Target, the CP4-57 regulatory protein AlpA from Pseudomonadota: MTTQTAPKREVPPIHPSATHASDLQLAARYGVGRATIWRWAQNGRIPQPVKLSPGCTRWRLADLEEWEAAQ

Starting binder, an antibody Fv: VH: EVQLVESGGGLVQPGGSLRLSCAASGFTFSSYSMTWVRQAPGKGLEWVSYIYYIEDKTYYADSVKGRFTISRDNSKNTLYLQMNSLRAEDTAVYYCARVTDEYDGEFLDVWGQGTLVTVSS VL: DIQMTQSPSSLSASVGDRVTITCQASQDIRSFLNWYQQKPGKAPKLLIYDASYLHTGVPSRFSGSGSGTDFTFTISSLQPEDIATYYCQQLSKFPFTFGQGTKVEIK

Here is the predicted structure of the unmutated complex.
């Protein structure tokens, strides 16, 4: 081993029956940082997230799939 | 080894122009967003400009909008900052920095040594 | 623009002391805050990203915590080589503003 780095953060896979995804899951999906995901949403580049409850904001997978298909 | 080396700093009169270069080596330059950060003598860090690795998106601090232009040439592994209409308050050490933008983190992990720009009569 | 206010502006401490620096954002930045160390005459060096994660090779005496608007950076046992100015930076929104810095000196 020529290099030792801190382990990367584990990203829970999107469950097959899930309807929503977290910022970390989208960051992994699109290969960017979580902050970039939020900036993209704020700028209208990706679909807006929904607030499911206080402190719980997620993206609808259906919205993301529609957006991905149009790219 | 991963390296960034700034050049092009110097003494310039107010209203003049200067072009800074940042030569990158030891990594795949085209895969990284890049940024300029400056520091006036004895003062703190000030973010100046940012260019995405996909490159048609650029961002600027209000203090430099319309006067400074960030660009990159991926074939030369070089980042640029074109500075026009220079003012005394633009006097600073200018750093280029590599942006890591991954799911695990977003940060400025590699910095150059800086190049000094002095704007003075 | 998001303002980042650091406290204190400067401090002096003895070797072995616990040092605490705070950074306050003018609006919610989630966890999108980094800490940098800058020694005199040198470029800044990343220490902490995403509020609390140590960058590779950074000694464990450095730590960070917080989310939203209030963030804390701690050196658990100050060493002579920790003489530097420390900056926070938010990466939630452009412009990616820095705090004004905290100068740390040895008594």
């Amino acid at each position: 081993m020529t290099t030792q780095t801190a382990p990367k953060r584990e990203v829970p896979p999107i469950h097959p029956s899930a309807t929503h995804a977290s910022d970390l899951q989208l960051a992994a999906r699109y290969g960017v940082g979580r902050a970039t995901i939020w900036r993209w949403a704020q700028n209208g580049r990706i679909p807006q997230p929904v607030k499911l409850s206080p402190g719980c904001t997620r993206w609808r997978l259906a919205d993301l799939e529609e957006w991905e298909a149009a790219q | 080894e991963v390296q960034l080396v700034e050049s092009g700093g110097g003494l310039v009169q107010p209203g003049g122009s200067l072009r800074l270069s940042c030569a990158a080596s030891g990594f795949t330059f085209s895969s990284y967003s890049m940024t300029w950060v400056r520091q006036a003598p004895g003062k703190g860090l000030e973010w100046v400009s940012y260019i995405y690795y996909i490159e048609d998106k650029t961002y600027y601090a209000d203090s430099v909008k319309g006067r400074f232009t960030i660009s990159r040439d991926n074939s030369k592994n070089t980042l640029y900052l074109q500075m026009n209409s220079l003012r005394a308050e633009d006097t600073a050490v200018y750093y280029c920095a590599r942006v890591t933008d991954e799911y695990d983190g977003e940060f400025l992990d590699v910095w150059g040594q800086g190049t000094l720009v002095t704007v003075s009569s | 623009d998001i303002q980042m206010t650091q406290s204190p502006s400067s401090l002096s401490a003895s070797v072995g002391d616990r040092v605490t620096i705070t950074c306050q954002a003018s609006q919610d930045i989630r966890s999108f805050l980094n800490w940098y160390q800058q020694k005199p005459g040198k470029a800044p060096k990343l220490l902490i990203y995403d509020a609390s994660y140590l960058h590779t090779g950074v000694p464990s005496r450095f730590s960070g915590s917080g989310s939203g608007t209030d963030f804390t950076f701690t050196i658990s046992s100050l060493q002579p080589e920790d003489i530097a100015t420390y900056y926070c930076q938010q990466l939630s929104k452009f412009p990616f503003t820095f705090g004004q810095g905290t100068k740390v000196e040895i008594k």

The site on AlpA has two parts. A flexible-looking N-terminal stretch supplies K8, R9 and V11, and a mostly helical surface supplies L24, A27, A28 and the run from G31 to R45. Arginines are prominent, with nonpolar side chains such as V32 and W38 among them. At the start, heavy CDR-H3 reaches both parts, while the light chain lies mainly against R9, R34, W38 and R39.

Binder residues are marked heavy or light and numbered sequentially along each chain; residues with no chain label belong to the target. All structures and binding outcomes here are calculated, with no measurement behind them. Each trial is compared with the parent sequence, meaning the best design up to that point.

Problem: What does the swap light S31->D do?

Solution: It is predicted to improve binding. In CDR-L1, the serine's hydrogen bond to target R34 becomes a salt bridge. Pairing the arginine with a full negative charge probably outweighs the loss of a hydrogen bond from heavy Y103 to the R9 backbone. The swap enters the parent sequence.

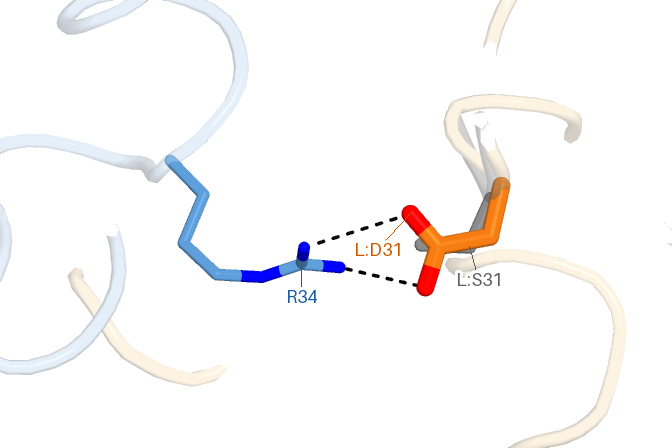
Light S31->D beside target R34, with the old side chain in gray, the new one in orange and target residues in blue. Dashes in these pictures mark polar contacts in a single prediction; only those that persist from model to model count as bonds in the text.

Problem: How does heavy E102->F fare?

Solution: The variant ranks worse and is dropped. This CDR-H3 glutamate, which pairs with target K8 in the starting model, only grazes V32, G33 and R34 in the parent sequence. Phenylalanine finds no firmer hold, and heavy E106 loses its hydrogen bond to the T36 backbone. Removing an acid near a basic surface may be part of the cost.

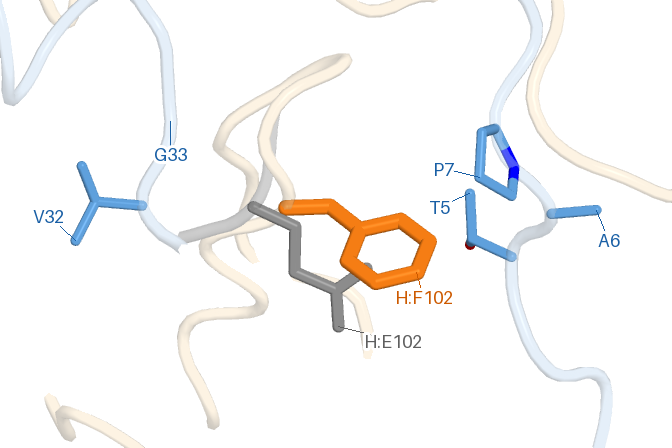
Heavy E102->F with target T5, A6, P7, V32 and G33.

Problem: What follows from heavy Y53->F / light D31->F / light F32->V / light F96->I?

Solution: The prediction deteriorates sharply, and no reliable placement of the binder emerges. In the parent sequence, light D31 pairs with R34, light F32 rests against R34, A35 and W38, and light F96 lies against R39; heavy Y53 only brushes G31. Removing an acid and two contacting rings plausibly undermines the light chain's hold, though the blame cannot be divided. None is kept.

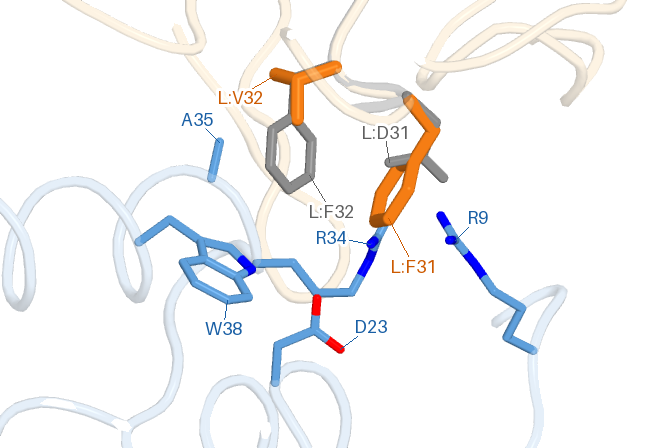
Light F32->V and light D31->F laid onto the earlier design's pose, with target R9, D23, R34, A35 and W38.

Problem: What is the effect of heavy E102->L?

Solution: This is a poorer predicted binder, so the glutamate stays. Leucine makes new contact with target Q4 and T5, and heavy D104 settles against R9, but heavy E106 again loses its bond to the T36 backbone. Extra nonpolar contact apparently fails to compensate for replacing the acid.

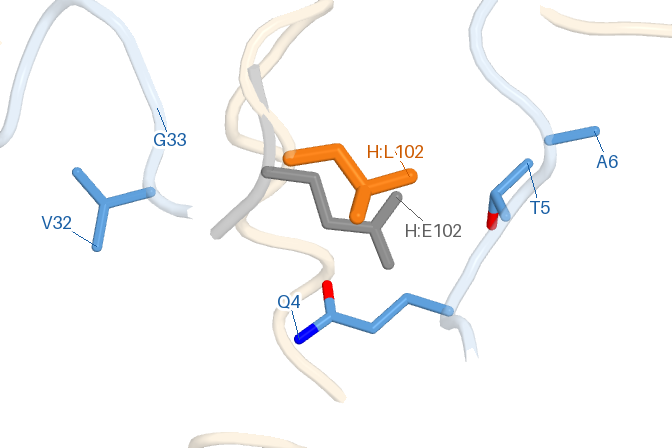
Heavy E102->L with target Q4, T5, A6, V32 and G33.

Problem: Where does heavy Y103->I leave the design?

Solution: It comes out far behind in the prediction and is discarded. The CDR-H3 tyrosine spans a nonpolar patch of V11, L24, A27 and A28, and its backbone bonds to that of V32. Isoleucine keeps only the two alanines. Heavy D104 also loses its salt bridge and a backbone hydrogen bond with R9, and heavy E106 its bond to the T36 backbone. The long ring seems to both cover the patch and position the loop.

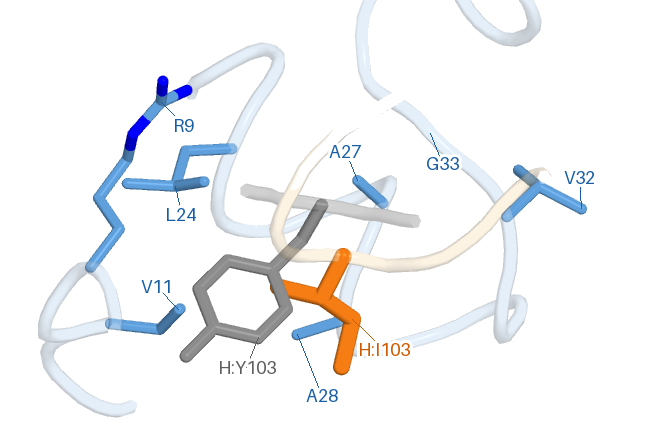
Heavy Y103->I with target R9, V11, L24, A27, A28, V32 and G33.

Problem: What happens with heavy Y52->F / light S92->Y / light K93->R / light F94->D?

Solution: The modelled interface improves. In CDR-H2, heavy F52 nestles against T36 and W40, whereas the tyrosine only skimmed T36 and R39. In CDR-L3, light Y92 turns the serine's marginal contact into packing against W38 and Q42, with a hydrogen bond to Q42. Light R93 stays peripheral, and light D94 gives up the phenylalanine's contact with R39. The new aromatic packing is a likely source of the gain, but no swap is tested alone. All four join the parent sequence.

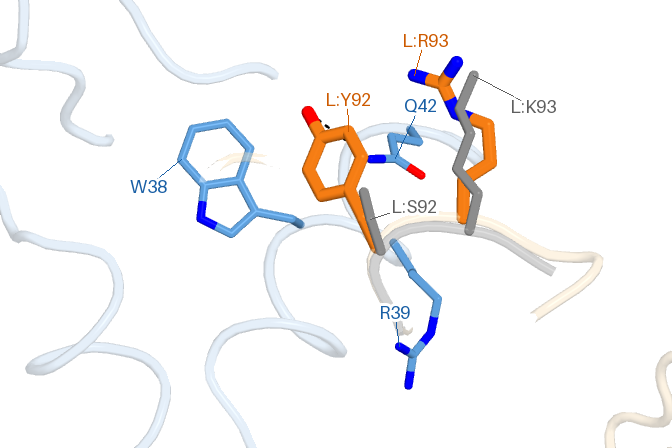
Light S92->Y and light K93->R with target W38, R39 and Q42.

Problem: How does heavy D101->N / light D50->P / light T56->S / light F96->G compare?

Solution: It ranks much worse and is set aside. Heavy N101 keeps the aspartate's bonds to G33 and T36 but leaves V32. In CDR-L2, proline removes the salt bridges from light D50 to R9 and R34, and light S56 lets go of T5. Light G96 has no side chain to support R39. The binder shifts, picking up contacts with T2, T3, Q4 and N43, while heavy Y103 loses V11, L24 and its bond to V32. These peripheral gains seem a poor exchange for the central contacts.

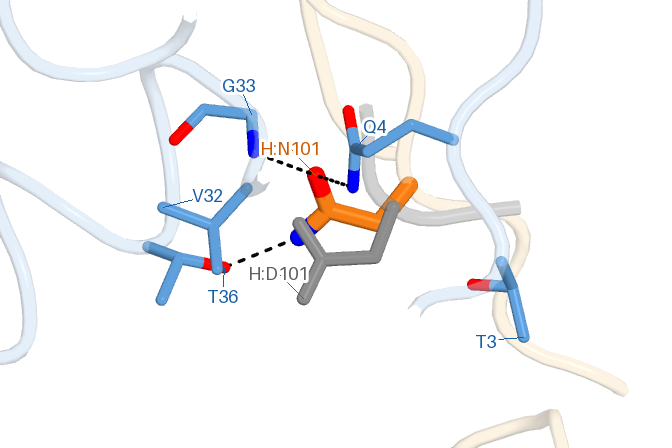
Heavy D101->N with target T3, Q4, V32, G33 and T36.

Problem: What does heavy E102->D change?

Solution: The predicted ranking is essentially level, and the parent sequence stands. The shorter acid grazes V32, G33 and R34 just as glutamate does. Together with the phenylalanine and leucine results, this suggests that charge matters more here than reach.

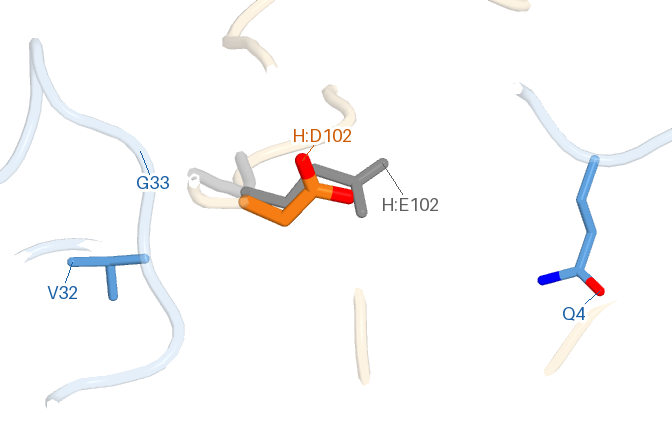
Heavy E102->D with target Q4, V32 and G33.

Problem: What is the result of light F32->L?

Solution: The swap is predicted to impair binding greatly and is not kept. Leucine meets the same R34, A35 and W38, so its partners alone do not explain the drop. Elsewhere, heavy Y103 leaves L24, and the backbones of heavy D104 and light L91 lose hydrogen bonds to R9 and R39, despite new heavy-chain contacts with A35, R39 and N43. A flat ring may fit among the arginine and tryptophan side chains in a way that keeps the wider interface aligned.

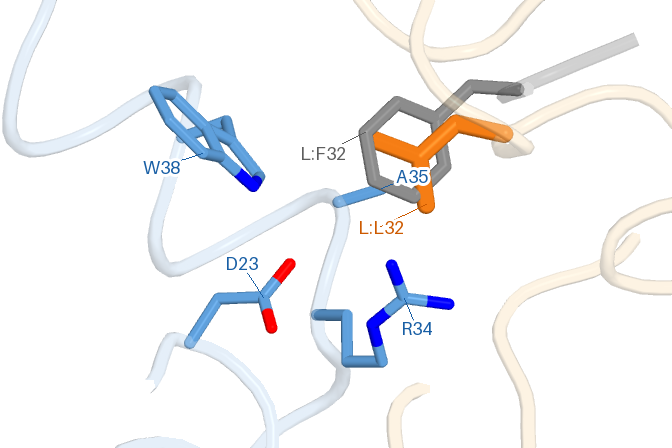
Light F32->L with target D23, R34, A35 and W38.

Problem: What comes of light D31->G / light Y49->N / light D50->N / light Y92->E?

Solution: The variant falls far behind, with no dependable modelled pose, and is rejected. It removes both acids that pair with R34, one of which also holds R9, and the ring that lies against W38 and Q42. Light Y49, in the framework, has only a faint contact with R9. Losing the salt bridges is a plausible cause, though the swaps are not separated.

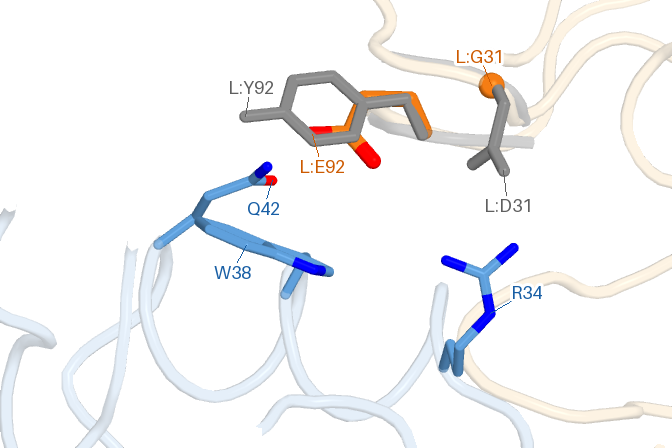
Light Y92->E and light D31->G laid onto the earlier design's pose, with target R34, W38 and Q42.

Problem: How does the design respond to light D50->Y?

Solution: It is a far poorer predicted binder, and its position on the target becomes uncertain. The aspartate bridges R9 and R34, linking the two parts of the site. Tyrosine has no charge to offer them and may also be too bulky for the space. Light D50 stays.

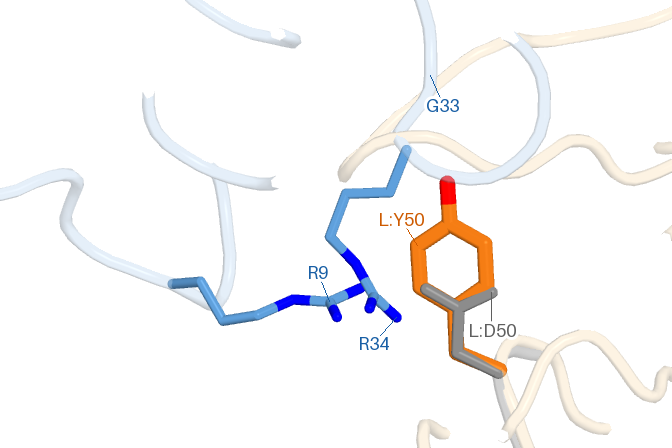
Light D50->Y laid onto the earlier design's pose, with target R9, G33 and R34.

Problem: What does heavy G26->T / heavy F52->L / heavy E102->F / light F96->K do?

Solution: The modelled interface deteriorates badly. Light K96 replaces a ring against R39 with a positive charge close to it, which should be repulsive. Heavy L52 loses T36 and W40, heavy F102 reaches Q4, and heavy position 26 stays clear of the target. The binder moves, pulling heavy D101 off V32 and heavy Y103 off L24. Heavy E102->F is already unfavorable alone, and the other swaps probably add to the damage. The set is dropped.

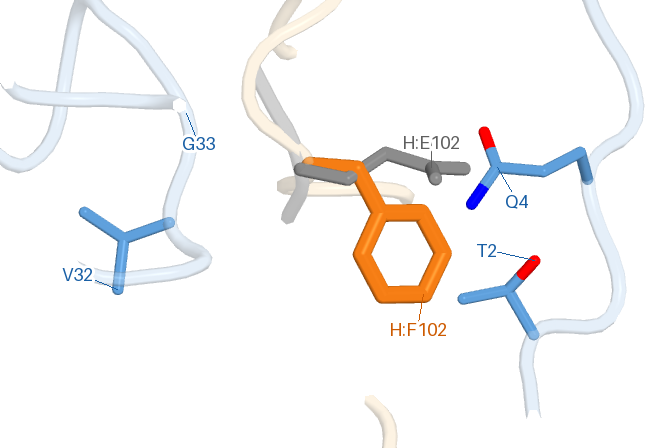
Heavy E102->F with target T2, Q4, V32 and G33.

Problem: How does heavy F27->Y / heavy F52->H / heavy I54->F / heavy E102->K perform?

Solution: It ranks worse, leaving the parent sequence in place. Heavy F54 lies against V32 and W40, where isoleucine only brushed V32, and heavy E55 gains a bond to W40. However, heavy H52 gives up T36 and W40, and heavy D104 loses its salt bridge to R9 and its bond to that residue's backbone. Heavy K102 reverses a charge beside a basic surface, while heavy position 27 remains out of contact. The losses appear to outweigh the new packing.

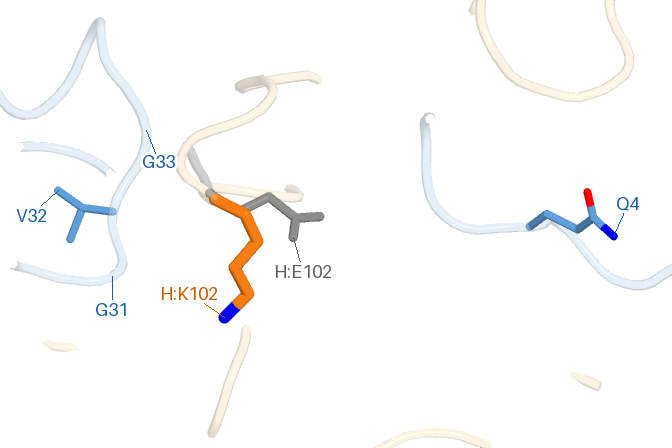
Heavy E102->K with target Q4, G31, V32 and G33.

Problem: What is the outcome of heavy E55->D?

Solution: The variant comes out ahead in the prediction and becomes the parent sequence. Both acids form a salt bridge from CDR-H2 to target R45, so the contacts do not account for the gain. The shorter side chain may simply hold that pairing with less flexibility.

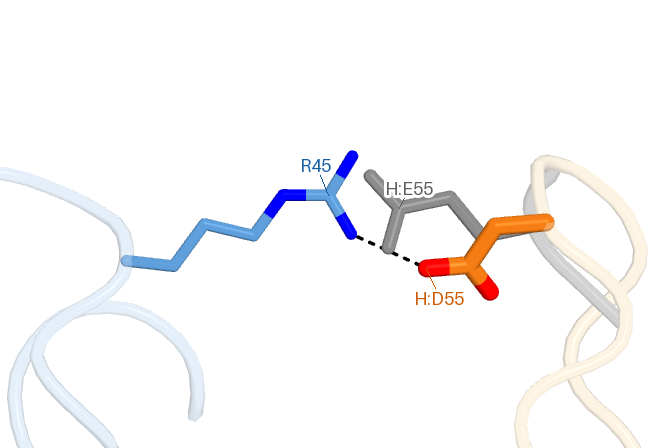
Heavy E55->D with target R45.

Problem: What happens with heavy F52->K / heavy E106->T / light F32->E / light F96->Y?

Solution: Predicted binding suffers heavily, and the model settles on no trustworthy arrangement. In the parent sequence, heavy E106 hydrogen-bonds to T36 and pairs with R39, which light F96 also supports. Threonine removes that charge, while lysine and glutamate put charges where rings meet W40 and W38. Any of these could contribute, and the effect of light F96->Y alone is unknown. None is carried forward.

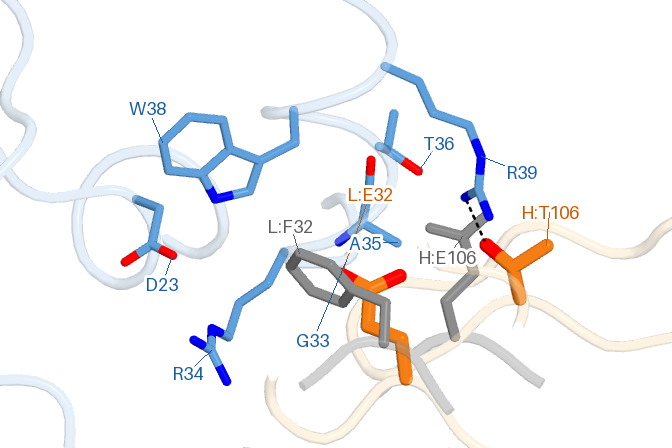
Light F32->E and heavy E106->T with target D23, G33, R34, A35, T36, W38 and R39.

Problem: What does heavy Y103->N do?

Solution: It ranks far worse and is discarded. Asparagine abandons V11, L24, A27, A28 and the backbone bond to V32, lying against K8 instead. Heavy D104 moves from K8 to L24 and loses a bond to R9, and heavy D101 loses its bond to T36. Since nonpolar isoleucine also does badly, the patch seems to call for a large ring.

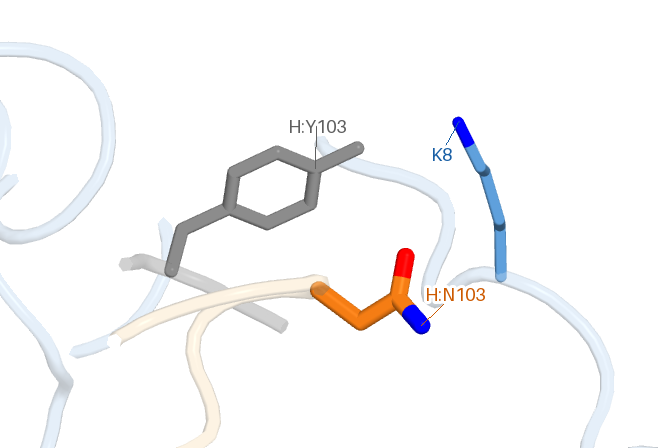
Heavy Y103->N with target K8, the old binder laid onto the new pose.

Problem: How does light Y92->I fare?

Solution: This is a much poorer predicted binder, so tyrosine stays. Isoleucine keeps contact with W38 and adds A35, and heavy Y103 regains its bond to the R9 backbone. Nothing in these contacts explains the decline, although a broad ring may suit the tryptophan better than a branched side chain.

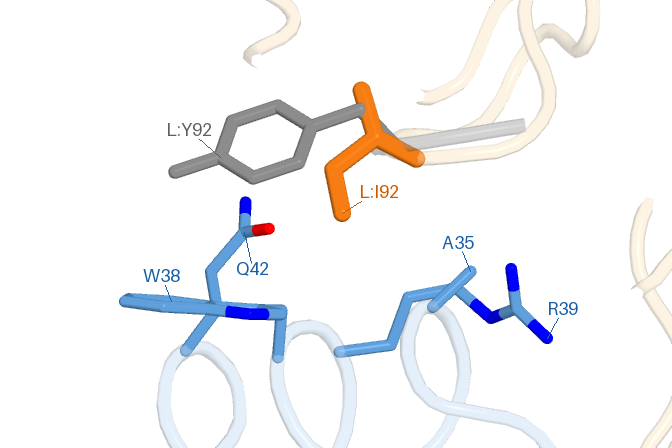
Light Y92->I with target A35, W38, R39 and Q42.

Problem: What is the effect of light D31->W?

Solution: The swap is predicted to impair binding severely and is not adopted. Tryptophan rests against R34 but cannot form the aspartate's salt bridge. Light D50 loses its bridge to R34 as well, and heavy D101 leaves V32. The bulky ring probably disturbs the pair of acids around this arginine.

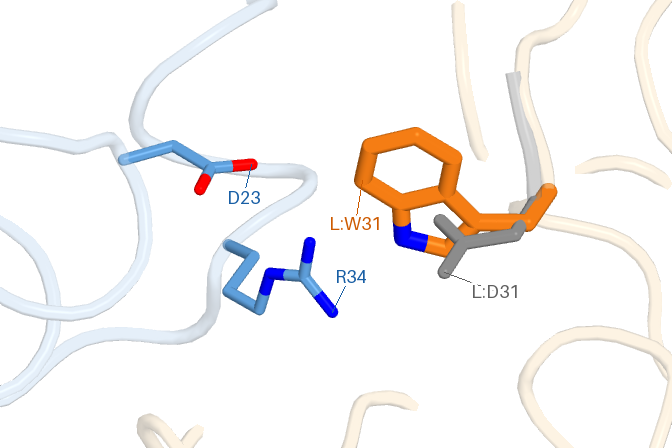
Light D31->W with target D23 and R34.

The best design overall carries heavy Y52->F / heavy E55->D / light S31->D / light S92->Y / light K93->R / light F94->D. It ranks far better than the start, and its interface is modelled with confidence.

Final sequence: VH: EVQLVESGGGLVQPGGSLRLSCAASGFTFSSYSMTWVRQAPGKGLEWVSYIFYIDDKTYYADSVKGRFTISRDNSKNTLYLQMNSLRAEDTAVYYCARVTDEYDGEFLDVWGQGTLVTVSS VL: DIQMTQSPSSLSASVGDRVTITCQASQDIRDFLNWYQQKPGKAPKLLIYDASYLHTGVPSRFSGSGSGTDFTFTISSLQPEDIATYYCQQLYRDPFTFGQGTKVEIK

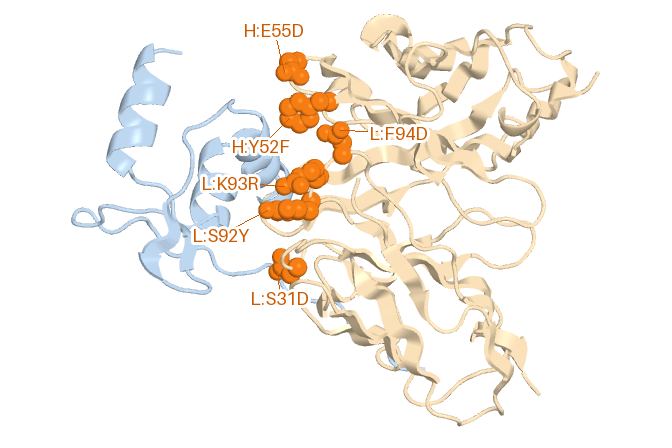
The whole final complex, with the target in pale blue, the binder in pale orange and side chains that differ from the start as orange spheres.

The predictions favor a binder that meets AlpA's basic residues with acids: light D31 and light D50 at R34, light D50 and heavy D104 at R9, heavy E106 at R39, and heavy D55 at R45. Heavy position 102, near K8, does about equally well with either acid. Heavy D101 adds hydrogen bonds to G33 and T36.

Between these charges, the predictions favor aromatic rings. Heavy Y103 covers V11, L24, A27 and A28, while light F32 and light Y92 lie against W38, and every single swap away from these three ranks far worse. Heavy F52 at W40 and light F96 at R39 also look useful, though they are only changed alongside other swaps.

The changes the models disfavor are bulky neutral residues in place of the acids at R34, aliphatic or small polar residues in place of the central rings and, on less direct evidence, positive charges near the target's arginines. New contacts with the N-terminal tail do not make up for such losses in any of these predictions.